# Nanobody variants against a Burkholderiales thioredoxin

The target is thiol reductase thioredoxin from Burkholderiales: MGSQAVPALPASQDRAWWVVCFCAQWCGVCREFRDAFDALAQQQPALRMAWVDVEDDEDIVGDLDVETFPTILVAGEGRVRFFGPVLPQMAVLARMVAVLQAGKDEGEADAAAQALFQRVLGSR

The starting nanobody, numbered sequentially along its chain: QLQLVESGGGLVQAGGSLRLSCTASGSTYNMGWFRQGPGKEREFVAVIDVESGSTYYVDSVKGRFTISRDNAKNTLYLQMNSLKSEDTAVYYCAAARTENLRMKYWGKGTRVTVSS

The predicted pose of the binder on its target:
């Protein structure tokens, strides 16, 4: 699908911010971080949130190695702005999202992270 | 270019203790410990908040591990007591240096082996 054959998505959908967490069931911190993840979603209902288990959702993760838990992907307006390991705390996550929304981080991610985000979107 | 150097790993009997250190070459925003056990991805262990001194631990180490920091020396510590064989791992120091709080800087790790 190299060219767009349909109208562009509405501007409001193009402006969505996503936070995706990658984790595994064996990882002891995942349950506690899930609470922080859910709390952020309640605090900022405009954020789109997804949780990916790298073992249960292997088709989403594909060839990309998620080597550290927890790992977060943040995307804004269809573009991945951050992909990497984070501390499992709501305050850290909330601050990271705020910094990225304000444009204070470079915000470019590689093609592999962008493709990963597209697979997450396709699984919803 | 922030550099992190871990030390203090080694071989220890179950029930024993070790103290890990991590020295940063410059100021950091937050620091923490992760570990990678055999055949597993690296997982969070503990963090200390730079400003408040508040700590957070994964449940499996609570009551046994204590994280602390000497801000004057930019040095992070992990006191590990009552070690179990499942604590066997390479332990990594990690740091965020900028306001984006990205865990961008990682040490090369120090190996801890707990024998039964």
């Amino acid at each position: 699908m190299g060219s767009q054959a349909v109208p562009a998505l509405p501007a409001s959908q193009d402006r969505a911010w996503w936070v995706v967490c990658f984790c595994a069931q064996w990882c002891g911190v995942c349950r506690e971080f899930r609470d922080a993840f859910d709390a952020l979603a309640q605090q900022q209902p405009a954020l789109r949130m997804a949780w990916v288990d790298v073992e249960d959702d292997e088709d989403i993760v594909g060839d990309l190695d998620v080597e550290t838990f927890p790992t977060i992907l943040v995307a804004g307006e269809g573009r991945v702005r951050f992909f990497g390991p984070v501390l499992p705390q709501m305050a850290v996550l909330a601050r990271m999202v705020a910094v990225l929304q304000a444009g204070k981080d470079e915000g470019e991610a590689d093609a592999a992270a962008q493709a990963l985000f597209q697979r997450v979107l396709g699984s919803r | 270019q922030l550099q992190l150097v871990e030390s203090g790993g080694g071989l220890v009997q179950a029930g024993g203790s070790l103290r890990l250190s991590c020295t940063a070459s410059g100021s950091t925003y937050n620091m923490g410990w992760f570990r990678q056990g055999p055949g597993k991805e690296r997982e969070f262990v503990a963090v200390i908040d730079v400003e408040s001194g508040s700590t957070y631990y994964v449940d499996s180490v609570k009551g046994r591990f204590t994280i602390s920091r000497d801000n004057a020396k930019n040095t992070l510590y992990l006191q590990m007591n009552s070690l179990k064989s499942e604590d066997t791992a390479v332990y990594y120091c990690a740091a965020a240096r900028t306001e984006n709080l990205r865990m961008k800087y990682w040490g090369k790790g120090t190996r801890v082996t707990v024998s039964s």

All structures and binding effects here come from model predictions, not experiments.

## Around target Leu87

The first mutant changes binder aspartate 49 to glutamate in CDR2 and methionine 103 to proline in CDR3, and predicted affinity falls sharply. Asp49 has no lasting target contact, whereas Met103 lies against target Pro85, Val86 and Leu87. The mutant cannot be placed reliably. Proline may distort CDR3, though the swaps are not separated here.

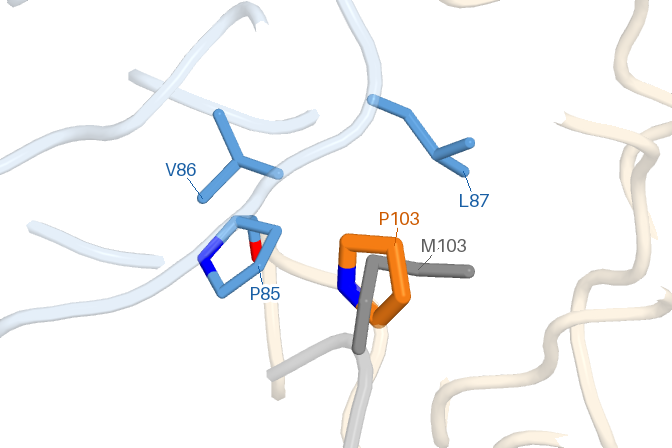
Methionine 103 to proline, overlaid on the earlier pose by target Pro85, Val86 and Leu87 (old side chain gray, new orange, target blue). Only one of the repeated predictions is pictured each time, with dashes for its possible hydrogen bonds; the discussion ignores those that don't recur across predictions.

Changing tyrosine 29 to isoleucine and asparagine 30 to isoleucine in CDR1 is expected to help, making this the running best. Position 29 makes no steady contact either way, Ile30 only grazes target Leu87 where Asn30 rested against it, and binder Met103 loses target Pro85 and Val86. These contacts don't explain the gain.

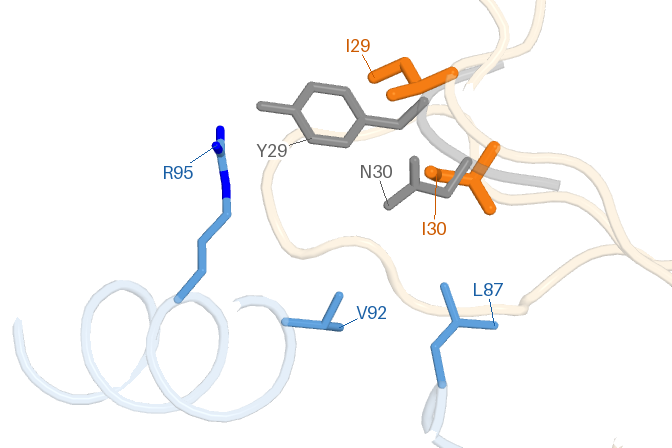
The isoleucine swaps at 29 and 30, with target Leu87, Val92 and Arg95.

## Along the target helix carrying Arg95

Swapping CDR3 glutamate 99 to proline is far inferior by the score. Glu99 holds target Arg95 through a salt bridge and a backbone hydrogen bond, while the mutant finds no convincing pose. Proline removes the charge and restricts the backbone, and either could matter.

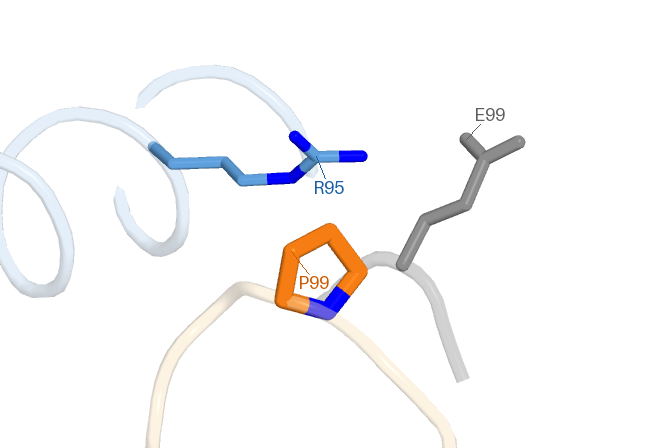
Glutamate 99 to proline, overlaid on the earlier pose beside target Arg95.

Pairing glutamate 99 to proline with methionine 103 to lysine is also expected to hurt badly. Besides removing the acid facing target Arg95, this puts a charge where methionine meets hydrophobic target Leu87. No reliable pose emerges, but proline alone does that, so lysine's share is unknown.

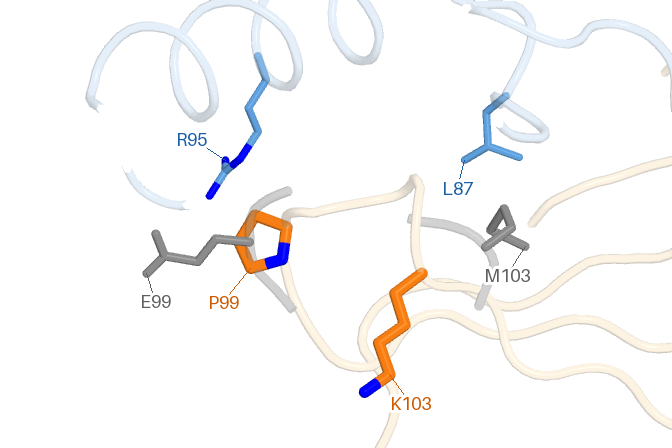
The Pro99 and Lys103 swaps on the earlier pose, with target Leu87 and Arg95.

With binder leucine 101 to lysine alone, predicted affinity falls steeply. Leu101 sits against target Val92 and Arg95, and the lysine version has no dependable placement. A positive charge probably suits neither the greasy valine nor the positive arginine.

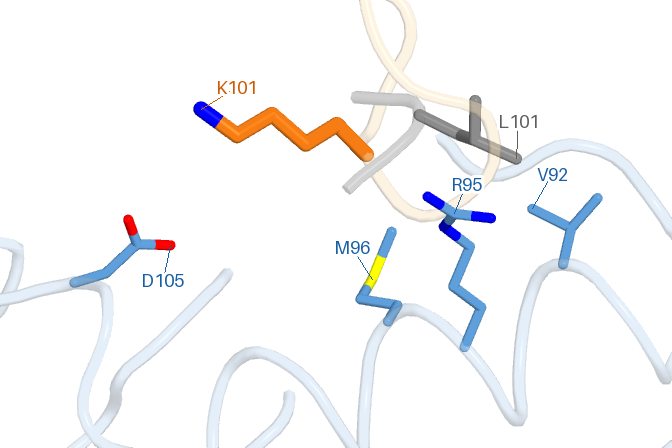
Leucine 101 to lysine on the earlier pose, near target Val92, Arg95, Met96 and Asp105.

Next come aspartate 49 to asparagine and glutamate 99 to serine, together far inferior by the score. The pose becomes uncertain. Of the two original residues only Glu99 has a steady partner, target Arg95, so losing that salt bridge is a plausible but unisolated cause.

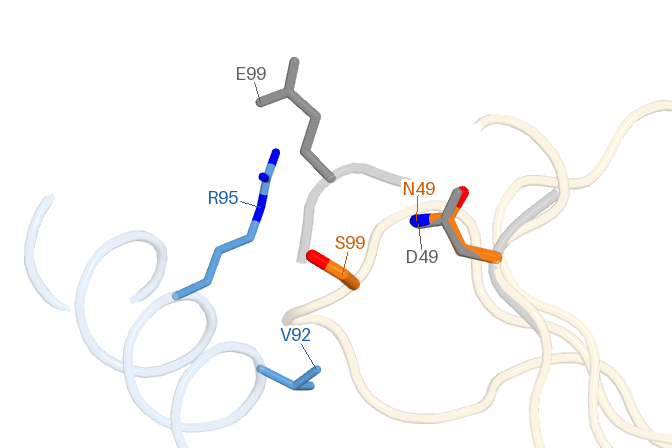
The Ser99 and Asn49 swaps on the earlier pose, with target Val92 and Arg95.

Predicted affinity falls with tyrosine 56 to lysine, just past CDR2, plus asparagine 100 to isoleucine in CDR3. Lys56 still touches target Pro88 and Gln89 but lacks tyrosine's hydrogen bond to target Glu32. Ile100 meets target Met96, Val99 and Asp105, where Asn100 met only Val99. The added packing apparently fails to cover the pair's costs.

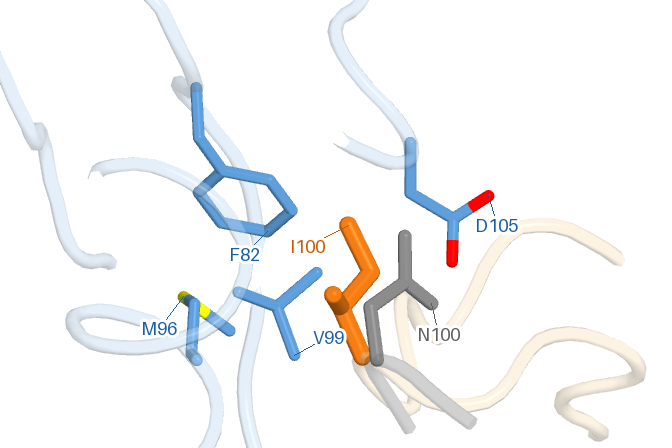
Asparagine 100 to isoleucine, among target Phe82, Met96, Val99 and Asp105.

Combining glutamate 99 to glutamine with leucine 101 to aspartate is expected to hurt greatly. The pose shifts and both positions leave the helix: Gln99 brushes target Trp26 and Cys27, and Asp101 skims target Trp26 and Glu67 through Phe69. Removing a salt bridge and a hydrophobic contact together probably leaves CDR3 unanchored.

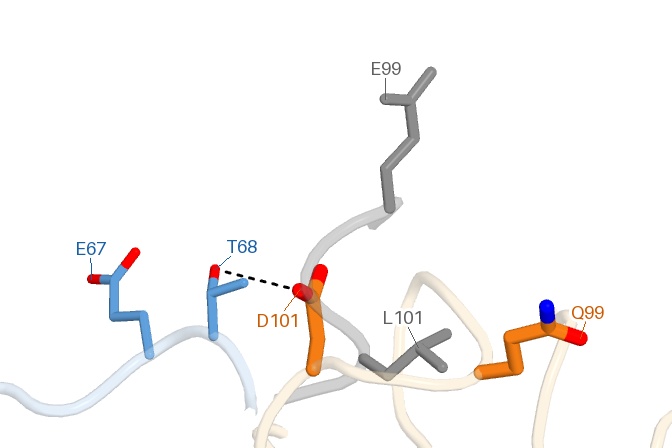
The Asp101 and Gln99 swaps near target Glu67 and Thr68, with the old binder overlaid on the new pose.

## The CDR2 region and the target's Leu87 to Arg95 stretch

Returning binder isoleucine 29 to tyrosine while changing aspartate 49 to glutamate is superior by the score. The running best now carries Ile30 and Glu49. Tyr29 gains only a glancing contact with target Arg95, position 49 still has no steady partner, and binder Asn100 loses target Val99. The reason for the gain is unclear, but Ile29 is evidently dispensable.

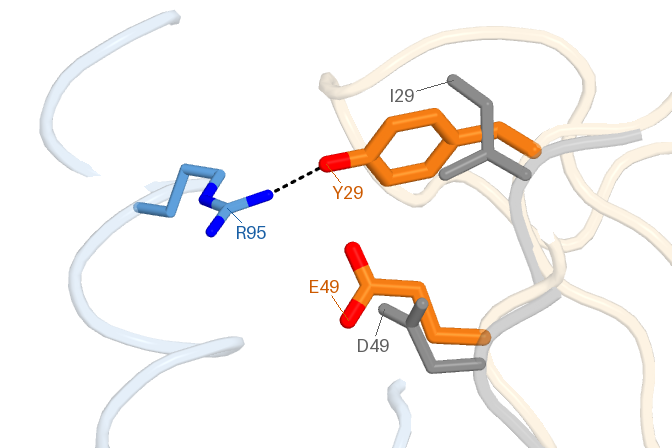
The Tyr29 and Glu49 swaps, with target Arg95.

On that background, glutamate 49 to arginine with methionine 103 to proline makes predicted affinity fall sharply. The nanobody docks differently, with position 103 leaving target Leu87 for Trp26 and Glu55, while Arg49 has no lasting contact. Both Pro103 mutants fare badly, which casts suspicion on the proline without isolating it.

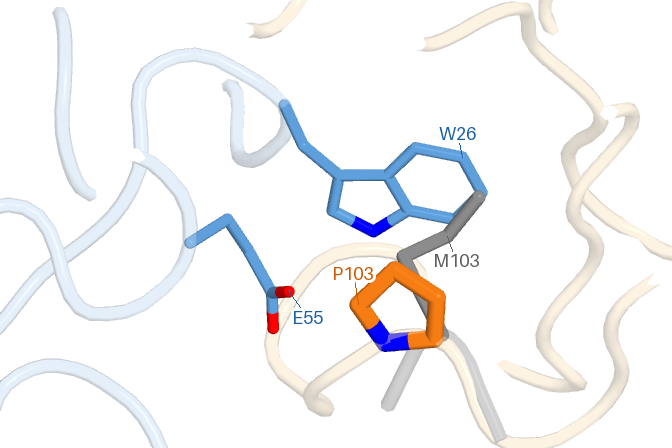
Methionine 103 to proline by target Trp26 and Glu55, with the old binder overlaid on the new pose.

Predicted affinity rises with valine 47 to serine at the edge of CDR2, and this swap joins the running best. Serine keeps valine's contact with target Leu87. Binder Phe34 now reaches that leucine too, and binder Asn100 hydrogen-bonds to target Asp105. The smaller side chain may let the surfaces settle closer.

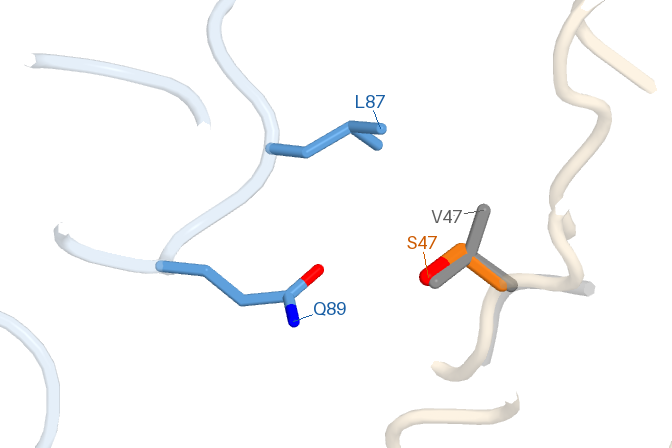
Valine 47 to serine, beside target Leu87 and Gln89.

## CDR3 against the helix and target Phe82

Changing glutamate 99 to asparagine and lysine 104 to threonine leaves predicted affinity about level, so the running best stays. Asn99 replaces the salt bridge to target Arg95 with hydrogen bonds, one involving backbone. Thr104 gives up lysine's salt bridge to target Glu108, and binder Asn100 loses its bond to target Asp105. Hydrogen bonding to the arginine may substitute for charge pairing.

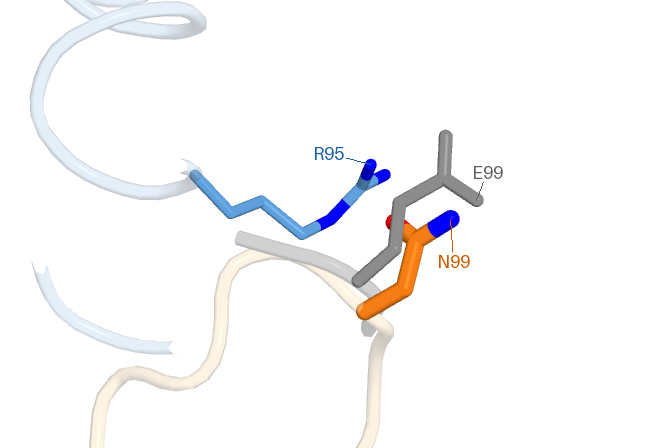
Glutamate 99 to asparagine, facing target Arg95.

On its own, leucine 101 to aspartate is far inferior by the score. Leu101 nestles among target Val92, Arg95 and Met96, whereas Asp101 hydrogen-bonds to target Thr68 in a different pose. Burying a short acid against that largely nonpolar patch is probably too costly.

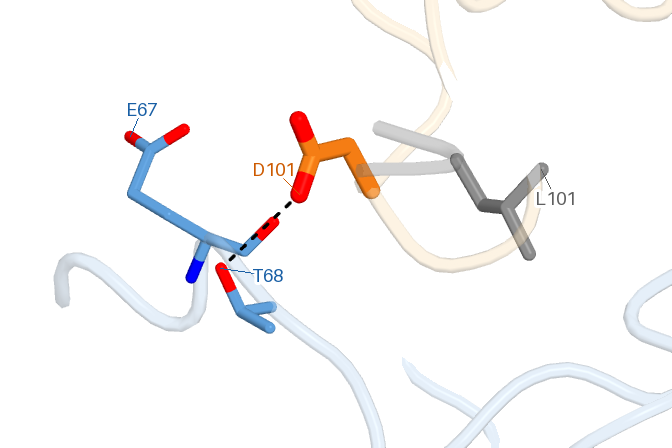
Leucine 101 to aspartate near target Glu67 and Thr68, with the old binder overlaid on the new pose.

Leucine 101 to proline is likewise expected to hurt severely. Pro101 keeps target Val92 and Met96 but loses Arg95. Binder Arg102 loses its salt bridge to target Asp105, and binder Phe34 leaves target Leu87. Being nonpolar seems insufficient without leucine's reach or backbone freedom.

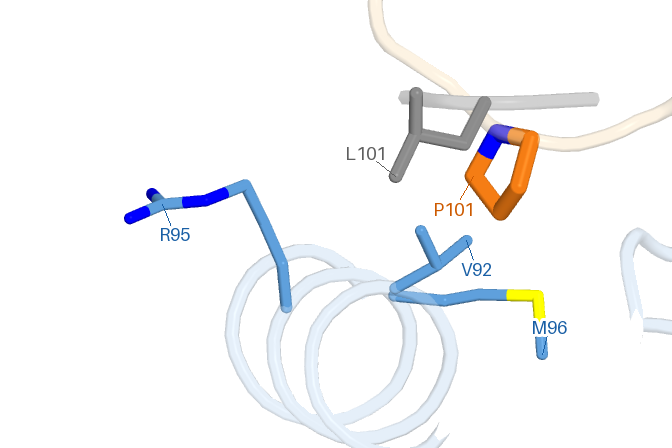
Leucine 101 to proline, against target Val92, Arg95 and Met96.

Predicted affinity falls for glutamate 99 to aspartate with arginine 102 to histidine. The shorter Asp99 scarcely reaches target Arg95. Arg102 touches target Phe82, Asp105 and Gly107, but His102 retains only Phe82. Both positions lose salt bridges, so either could be responsible.

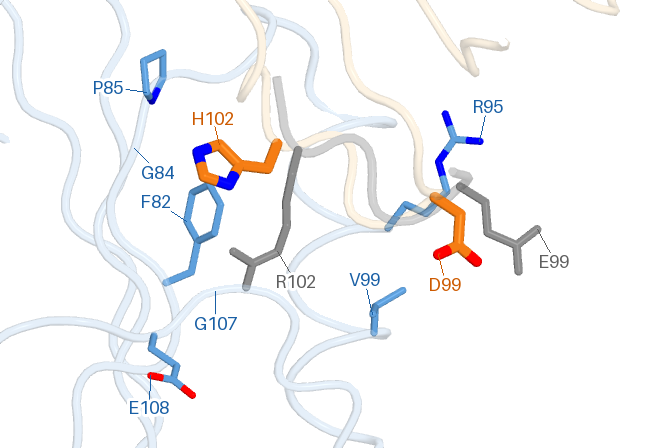
The His102 and Asp99 swaps, with target residues including Phe82, Arg95, Val99 and Gly107.

The mutant with serine 47 to glycine and arginine 102 to glutamate is inferior by the score. Gly47 nearly loses target Leu87, and Glu102 keeps target Phe82 but cannot pair with the like-charged target Asp105. A new backbone hydrogen bond between binder Met103 and target Pro85 apparently doesn't compensate.

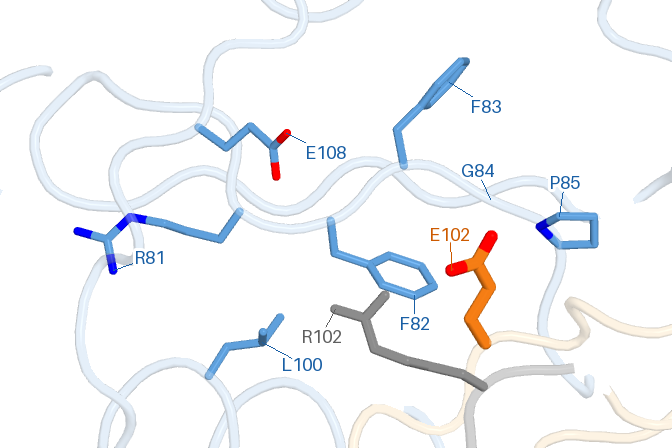
Arginine 102 to glutamate, with target Arg81 through Pro85, Leu100 and Glu108.

Asparagine 100 to tyrosine plus arginine 102 to leucine is expected to hurt a great deal. Tyr100 rests on target Val99, and Leu102 on target Phe82 and Gly84. Both original residues made polar bonds to target Asp105, and hydrophobic contact seems a poor replacement.

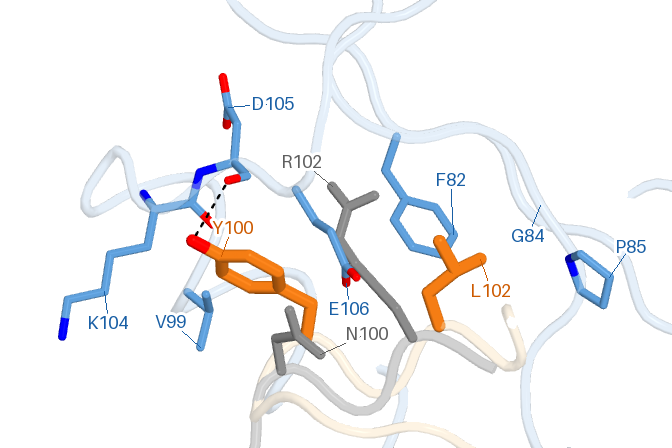
The Leu102 and Tyr100 swaps, with target residues including Phe82, Gly84, Val99 and Asp105.

With arginine 102 to tyrosine alone, predicted affinity falls. The ring stays against target Phe82 but loses target Gly107 and the salt bridge to target Asp105. This isolated swap suggests that arginine's charge and reach add something that packing alone cannot.

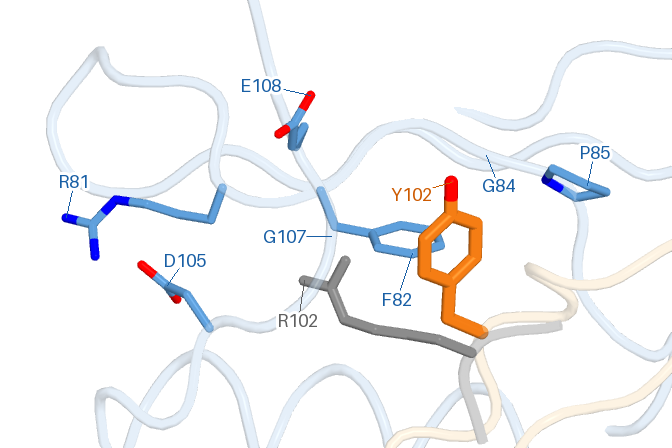
Arginine 102 to tyrosine, with target residues including Phe82, Asp105 and Gly107.

## The whole interface

The best design overall carries asparagine 30 to isoleucine, valine 47 to serine and aspartate 49 to glutamate, and is far superior to the start by the score, with a confidently modelled interface.

Its sequence: QLQLVESGGGLVQAGGSLRLSCTASGSTYIMGWFRQGPGKEREFVASIEVESGSTYYVDSVKGRFTISRDNAKNTLYLQMNSLKSEDTAVYYCAAARTENLRMKYWGKGTRVTVSS

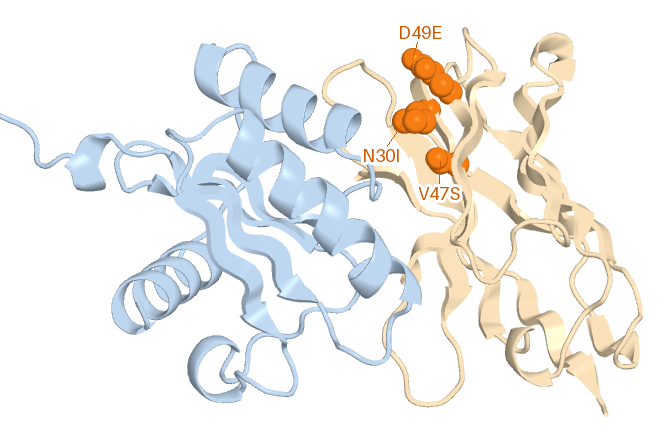
The final complex, with the target pale blue, the binder pale orange and side chains differing from the start as orange spheres.

In CDR3, the predictions favor leucine at 101 against target Val92, Arg95 and Met96, and arginine at 102 spanning target Phe82 and Asp105. They also favor a polar partner for target Arg95 at 99, either glutamate or possibly asparagine. Binder Asn100 adds a hydrogen bond to target Asp105, though its contribution is never isolated.

Around target Leu87, the favored arrangement is hydrophobic binder Ile30, Phe34, Phe44 and Met103 with a small serine at 47. Binder Glu49 comes along without a steady contact. Binder residues 40 to 44, never varied here, cover target Trp26 and form backbone hydrogen bonds with target Glu67 and Phe69.

The predictions argue against proline at 99 or 101, and probably at 103, against charge at 101, and against giving up the polar bonds to target Asp105 for extra hydrophobic surface.